A phenylalanine on a helix of AFLEI, the elastase inhibitor of Aspergillus flavus, offers a binder an aromatic surface amid charged neighbours.

The target sequence is: DPATCEKEAQFVKQELIGQPYTDAVANALQSNPIRVLHPGDMITMEYIASRLNIQVNENNEIISAHCA

The starting design, a 93-residue minibinder, is: MKEIKFSKEEIEKFLDLLEKYAGPFNASSKEEFKNKIKEDLKDPAAIMDFAIAVKEKMPGAKVTVIENGYILEKDGIKVTILPNEVIITEEDN

Co-folded model of the target and the binder:
């Protein structure tokens, strides 16, 4: 559901930057699918409006989120 | 956990948050609203929506994800949102 993804991407970007991506965070999110992007990951160029992308750094800390 | 007293302004801010959330619950009193939180605030989407509503009334609060809920903190006030429960505490020295 793209609306759920937009809400959750905004929430993550506004509130959770710097926090570890833990099971608690994953369980709090209702977006489906969720894709966790690590440094150096190769990703497809497909756009999927309902897919929540969560970018983490080398320490598994959240640095961004978006729908794609 | 110490029972805390809020200033009149802080109590009004919390009641404003309850009123915004209580609208969907059609509550007619503060006690009725607390009972609806106890019964109805249980799925993750409802808990996140409530946290967002609290954050809108506590701009600049730091949000922390915890198991099954959220903590919002600002100026020594902590709002803990859990399934069926909202706890407000004030850190004291």
């Amino acid at each position: 559901d793209p609306a759920t993804c937009e809400k959750e991407a905004q929430f993550v970007k506004q509130e959770l930057i710097g926090q570890p991506y833990t099971d608690a965070v994953a369980n709090a999110l209702q977006s489906n699918p969720i894709r966790v992007l690590h440094p150096g990951d190769m990703i497809t160029m497909e756009y999927i409006a309902s897919r929540l992308n969560i970018q983490v750094n080398e320490n598994n800390e959240i640095i961004s989120a978006h729908c794609a | 956990m110490k029972e805390i007293k809020f200033s009149k302004e802080e109590i009004e801010k919390f009641l404003d948050l309850l009123e915004k959330y209580a609208g969907p619950f059609n509550a007619s009193s503060k006690e009725e609203f607390k009972n609806k939180i106890k019964e109805d605030l249980k799925d993750p989407a409802a808990i996140m929506d409530f946290a967002i509503a609290v954050k809108e009334k506590m701009p600049g609060a730091k949000v922390t994800v915890i198991e099954n809920g959220y903590i919002l903190e600002k100026d020594g006030i902590k709002v803990t949102i859990l399934p069926n429960e909202v706890i407000i505490t004030e850190e004291d020295n």

The binder's Met48 and Ile52 (helix 3) and Tyr70 (strand 3) meet that ring, target Phe11, while its Asp49 and Lys55 form salt bridges with target Lys7 and Glu15. Each mutant is made from the baseline, the best binder so far, and compared with it. All structures and outcomes here come from calculation rather than experiment.

What does Ala45Gly + Glu56Lys do? The prediction hardly moves, so neither swap is kept. In helix 3, Ala45 only grazes target Lys7 and Gln30, whereas the glycine backbone hydrogen-bonds to both. Binder Asp43 also bonds to Gln30, and position 56 has no lasting contact. The added bonds bring no evident benefit.

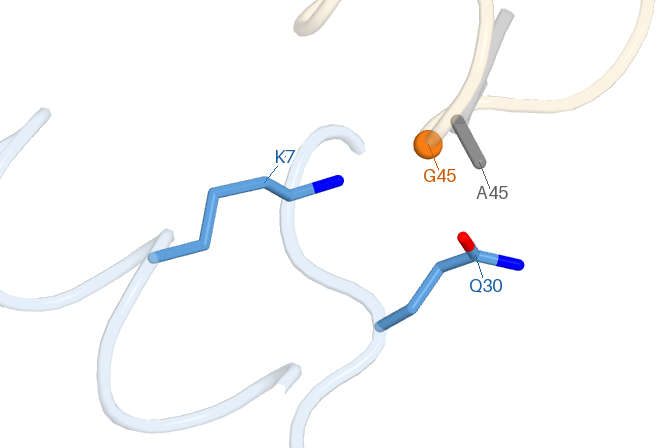
Ala45Gly, with the old residue gray, the new one orange, and target Lys7 and Gln30 blue. Only one of the repeated predictions is pictured each time, with dashes for its possible hydrogen bonds; the text follows the consensus of the predictions, so the two can differ.

How does Pro44Lys + Met48Phe fare? It gives a predicted loss and is dropped. In helix 3, lysine keeps proline's contact with target Gln30 and bonds to the Asn27 backbone, while phenylalanine adds target Lys7 to methionine's partners, Glu8 and Phe11. Proline's rigidity or methionine's flexibility may matter more than extra contacts.

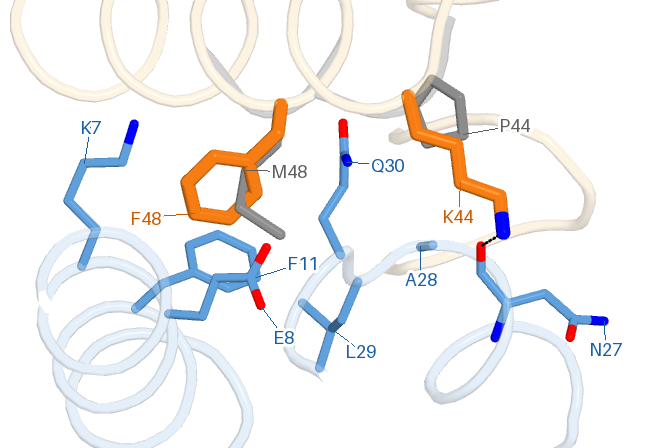
Pro44Lys + Met48Phe beside target Lys7, Glu8, Phe11, Asn27 and Gln30.

What about Pro44Asp + Ala45Ser? A predicted loss leaves the baseline in place. Both positions previously lay by target Gln30, but the binder now sits differently, with Asp44 against target Gln55 and bonded to Ser64, and Ser45 brushing target His66.

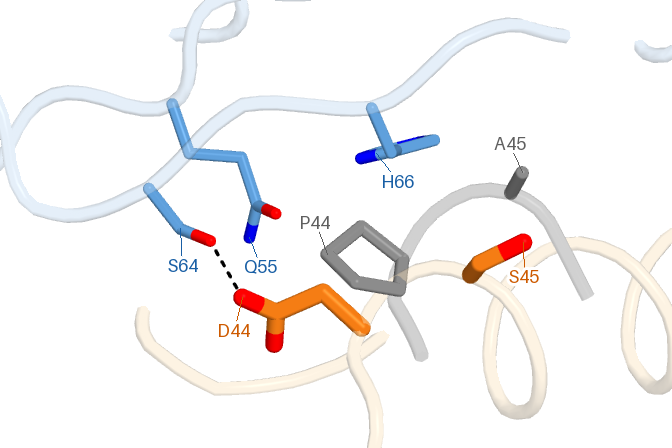
Pro44Asp + Ala45Ser near target Gln55, Ser64 and His66, with the old binder overlaid on the new pose.

What follows from Pro44Leu + Ala45Gln + Ala61Lys + Val63Arg? The predicted loss is large, and the mutant, which cannot be reliably placed, is discarded. Val63 in strand 2 normally rests against target Glu15, its backbone bonded to Gln19. A long arginine may fit poorly despite its complementary charge, though any of the swaps could contribute.

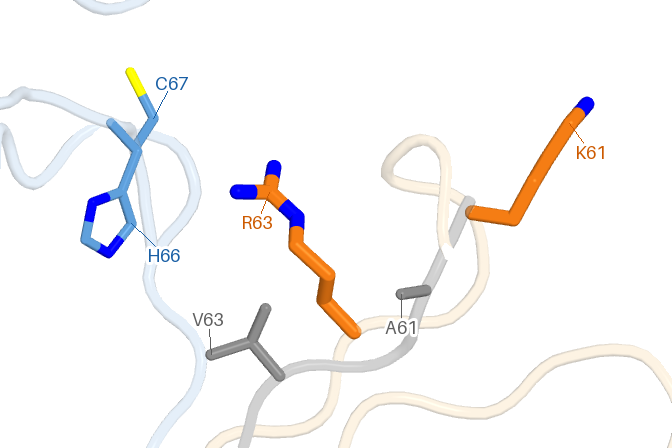
Ala61Lys + Val63Arg near target His66 and Cys67, with the old binder overlaid on the new pose.

How does Pro24Leu + Met48Phe + Ile52Met + Leu82Thr compare? It is rejected with a large predicted loss and an uncertain placement. Binder positions 24 and 82 had no steady contact, but Met48 and Ile52 both lay against target Phe11, so a disturbed fit around the ring is plausible.

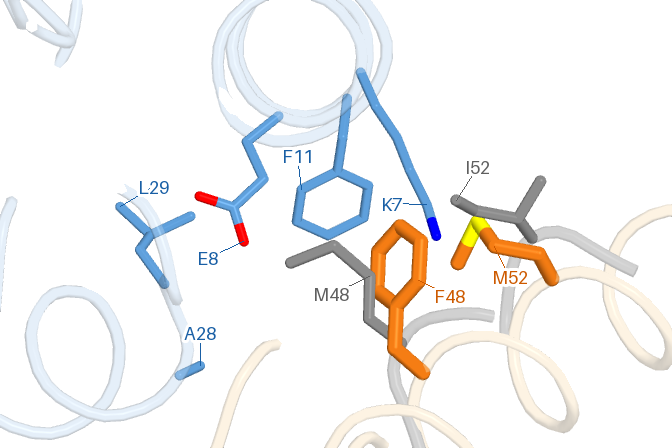
Met48Phe + Ile52Met beside target Lys7, Glu8 and Phe11.

What happens with Val65Ser + Glu67Ser? A large predicted loss rules it out, and no dependable pose emerges. Val65 in strand 2 had nestled against target Leu16, Ala24 and Val25, while loop residue Glu67 only skimmed Ala24. Small, polar serine probably covers that hydrophobic patch poorly.

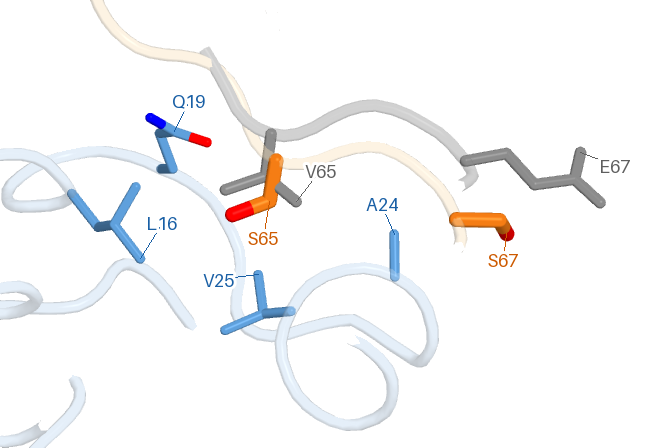
Val65Ser + Glu67Ser beside target Leu16, Gln19, Ala24 and Val25.

And Pro44His + Ile52Met? This pair is dropped after a large predicted loss, with its position on the target unresolved. Proline had met target Gln30, and isoleucine target Phe11. Replacing compact, constrained side chains with more mobile ones may loosen either contact.

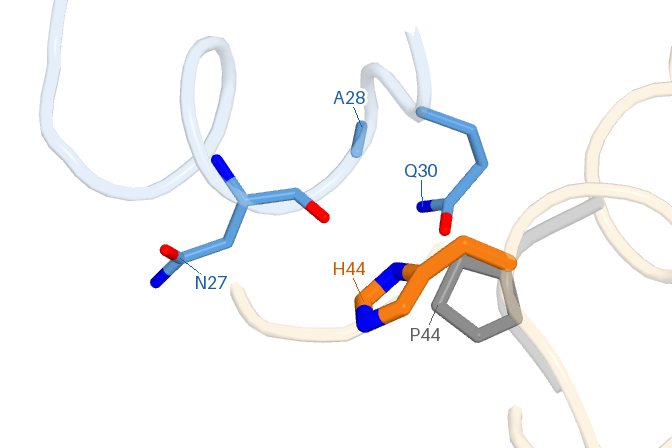
Pro44His beside target Asn27, Ala28 and Gln30.

What comes of Lys5Arg + Ala45Gly? A slight predicted gain makes this the new baseline. Position 5 in strand 1 engages the target with neither side chain, and Gly45 here only grazes target Lys7 and Gln30, as alanine did. The contacts do not explain the gain.

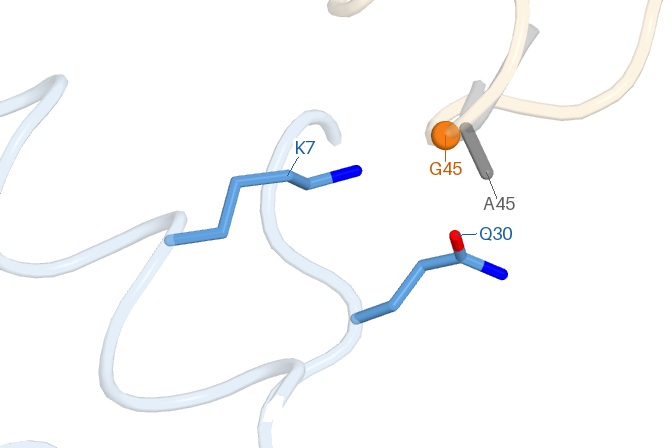
Ala45Gly beside target Lys7 and Gln30.

Does Glu39Met + Leu82Thr alter the picture? The prediction is essentially unchanged, and the baseline stays. These positions, in a loop and strand 4, lack steady target contacts before and after.

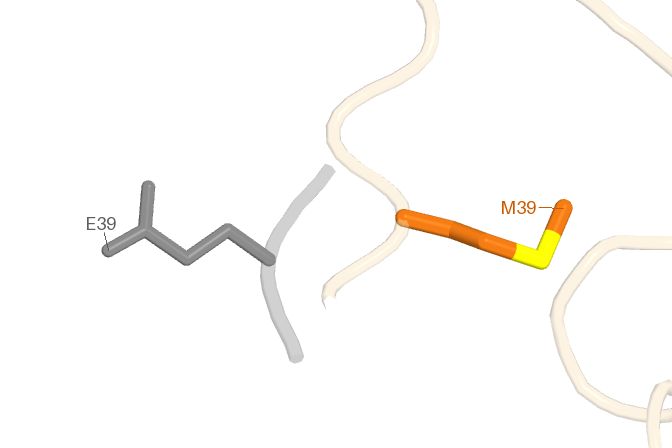
Glu39Met, with the old binder overlaid on the new pose and no target residue nearby.

Where does Lys36Val + Glu56Lys lead? It brings a predicted gain, and both swaps are carried forward. Neither position, in helices 2 and 3, holds a target contact before or after, so the cause is unclear. Glu56Lys appeared earlier in a neutral pair, but that different background cannot single out Lys36Val.

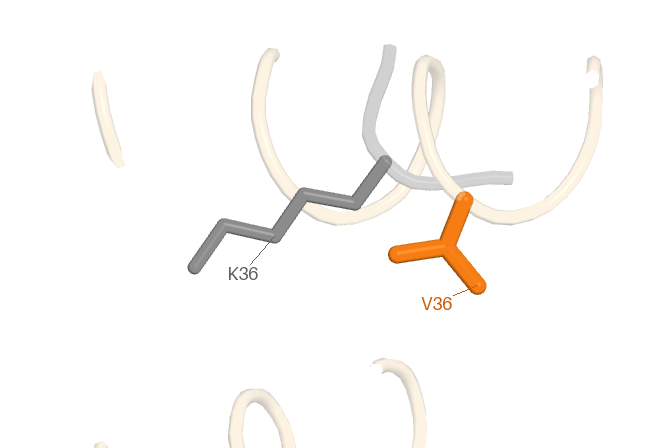
Lys36Val, with no target residue close enough to draw.

What is the effect of Gly45Ala + Ile88Phe? The prediction stays level, and the pair is not kept. In this baseline, the Gly45 backbone bonds to target Gln30, which alanine merely brushes. Binder Asp43 also loses its bond to Gln30, and Pro44 its contact with target Ala28, suggesting that these contacts are dispensable. Position 88 in strand 5 remains outside the interface.

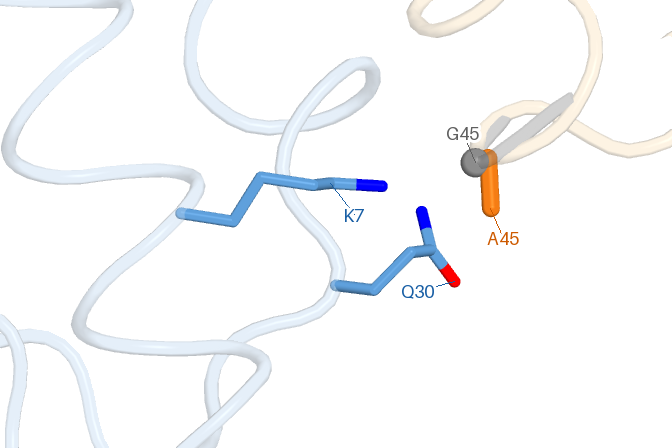
Gly45Ala beside target Lys7 and Gln30.

How about Ala22Phe + Lys30Leu? Neither a gain nor a loss is predicted, so the baseline holds. These positions in helices 1 and 2 have no steady target partner in either form. Binder Pro44 slips off target Ala28 without apparent cost.

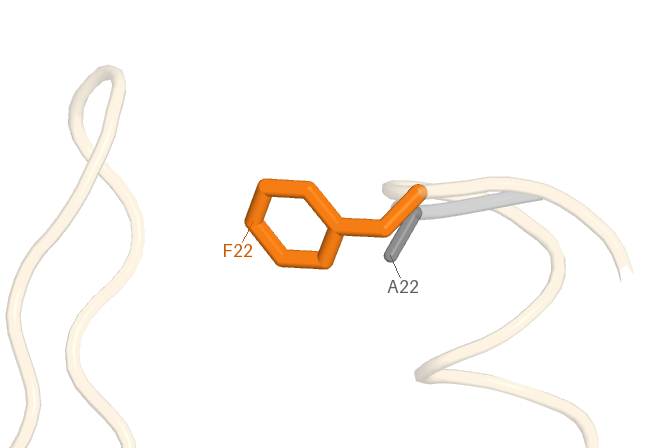
Ala22Phe, with no target residue nearby.

What does Ile47Leu + Ala53Leu + Val79Ile + Leu82Thr yield? The result is a slight predicted gain, and all four swaps join the baseline. None of these positions in helix 3 and strand 4 steadily touches the target, and binder Val65 loses its backbone bond to target Gln19. Altered packing within the binder might help, but the contacts offer no explanation.

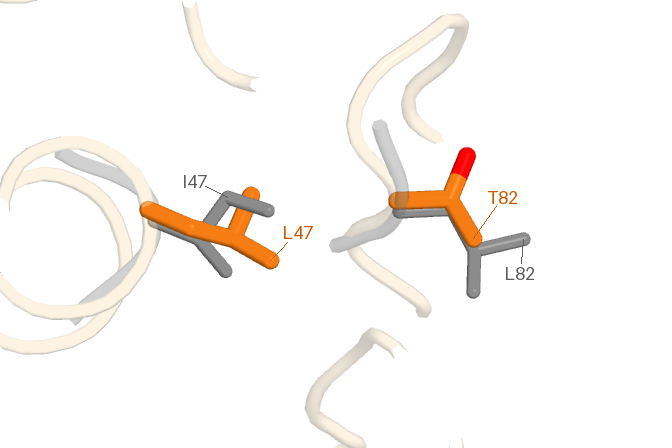
Ile47Leu + Leu82Thr, with no target residue close enough to draw.

Does Ile11Leu + Leu17Ile make a difference? Predicted binding is about the same, and the mutant is set aside. Both helix 1 positions stay out of the interface. Elsewhere, binder Asp43 and Pro44 let go of target Gln30 and Ala28, respectively.

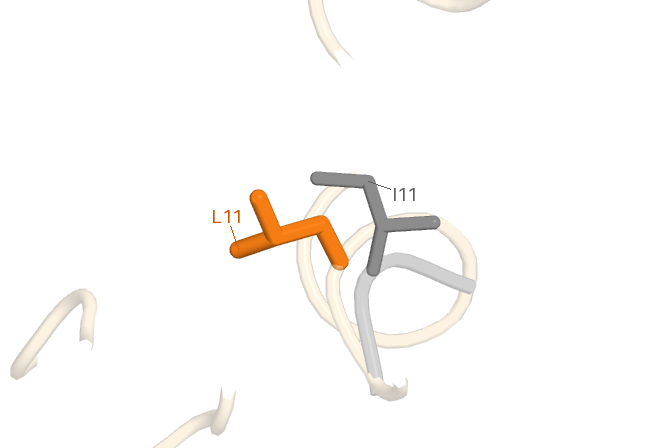
Binder swap Ile11Leu, with no target residue nearby.

How does Ile52Phe + Lys55Ile + Val63Tyr + Val65Tyr turn out? It suffers a large predicted loss, finds no convincing pose and is dropped. Isoleucine cannot keep lysine's salt bridge to target Glu15. Aromatic rings may also crowd the places where compact side chains met target Phe11, Glu15 and the Leu16 patch.

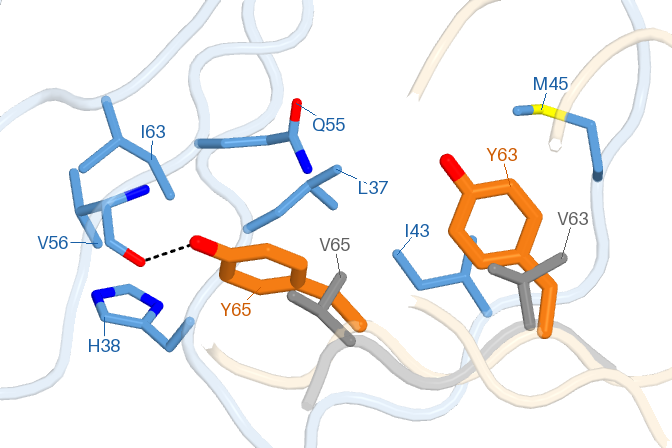
Val63Tyr + Val65Tyr near target Leu37, His38, Met45 and Gln55, with the old binder overlaid on the new pose.

What results from Pro44Gln + Met48Leu + Lys55Arg + Val65Tyr? The predicted loss is large, so the baseline stands. The binder leaves the Phe11 site for another surface. Its Gln44 meets target Gln55 and Ser64, its Leu48 and Arg55 touch target Met45, and its Tyr65 lies against target Leu37, His38 and Pro39. Even with new hydrogen bonds, this arrangement seems a poor substitute.

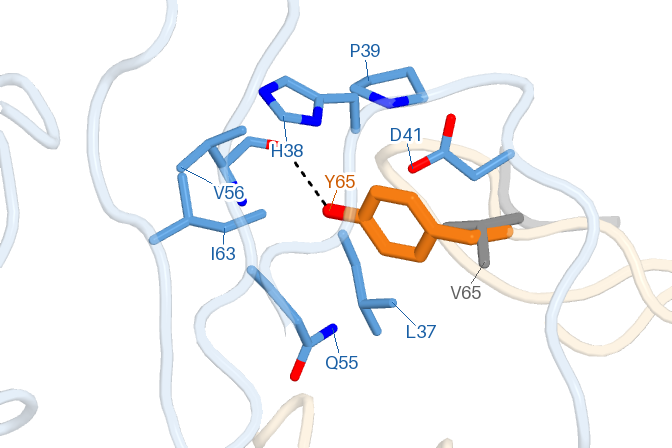
Val65Tyr near target Leu37, His38, Pro39 and Gln55, with the old binder overlaid on the new pose.

What does Pro44Gln + Lys55Arg + Ala61His + Glu67Gln do? It shows a predicted loss and is not adopted. Gln44 retains proline's contacts with target Ala28 and Gln30 and adds a backbone bond to Gln30, while Arg55 preserves the salt bridge to target Glu15. In the loops, position 61 loses a faint touch on target Glu15, and Gln67 turns one on target Asn27 into a hydrogen bond. Binder Asp43 loses its Gln30 bond, but neutral mutants do too, so the contacts leave the loss unexplained.

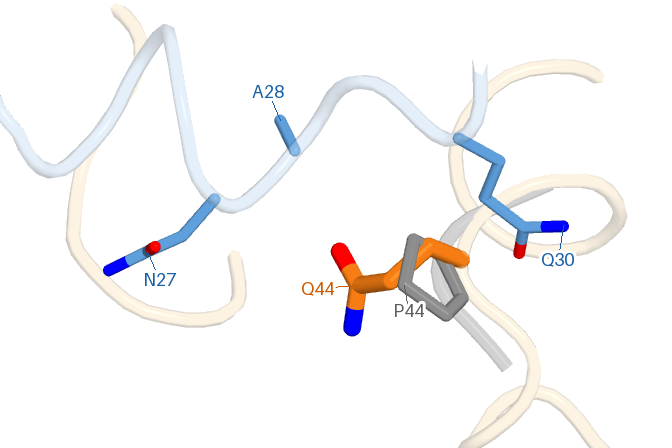
Pro44Gln beside target Asn27, Ala28 and Gln30.

The best design overall carries Lys5Arg + Lys36Val + Ala45Gly + Ile47Leu + Ala53Leu + Glu56Lys + Val79Ile + Leu82Thr. Together they give a large predicted gain over the start, with an interface modelled at moderate confidence.

Its sequence is: MKEIRFSKEEIEKFLDLLEKYAGPFNASSKEEFKNVIKEDLKDPGALMDFAILVKKKMPGAKVTVIENGYILEKDGIKITITPNEVIITEEDN

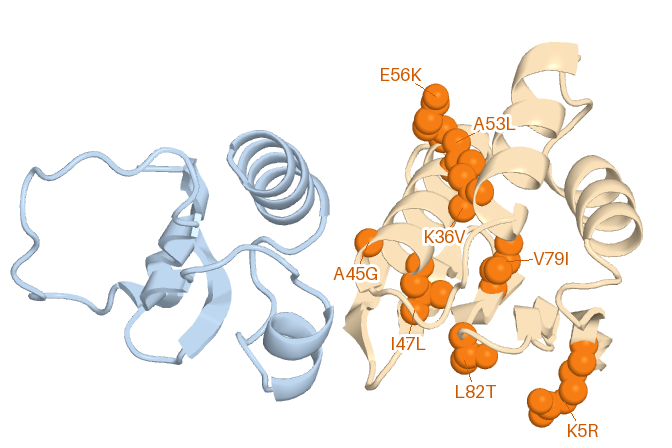
The final complex, with the target pale blue, the binder pale orange, and side chains that differ from the start as orange spheres.

The predictions favor keeping the central contacts and refining the scaffold, where every retained swap except Ala45Gly lies. Target Phe11 suits the hydrophobic cover of binder Met48, Ile52 and Tyr70, flanked by an acidic Asp49 for target Lys7 and a basic Lys55 for target Glu15. Compact valines suit binder positions 63, against target Glu15 and Gln19, and 65, against target Leu16, Ala24 and Val25. Beside target Gln30, the preference is for proline at 44 and a small residue at 45.

They disfavor mutants that replace Pro44 or Lys55, reshape Met48 or Ile52, enlarge either valine, or make position 65 polar. Because those swaps always came with others, each one's share remains an inference, and extra contacts alone are no promise of a predicted gain.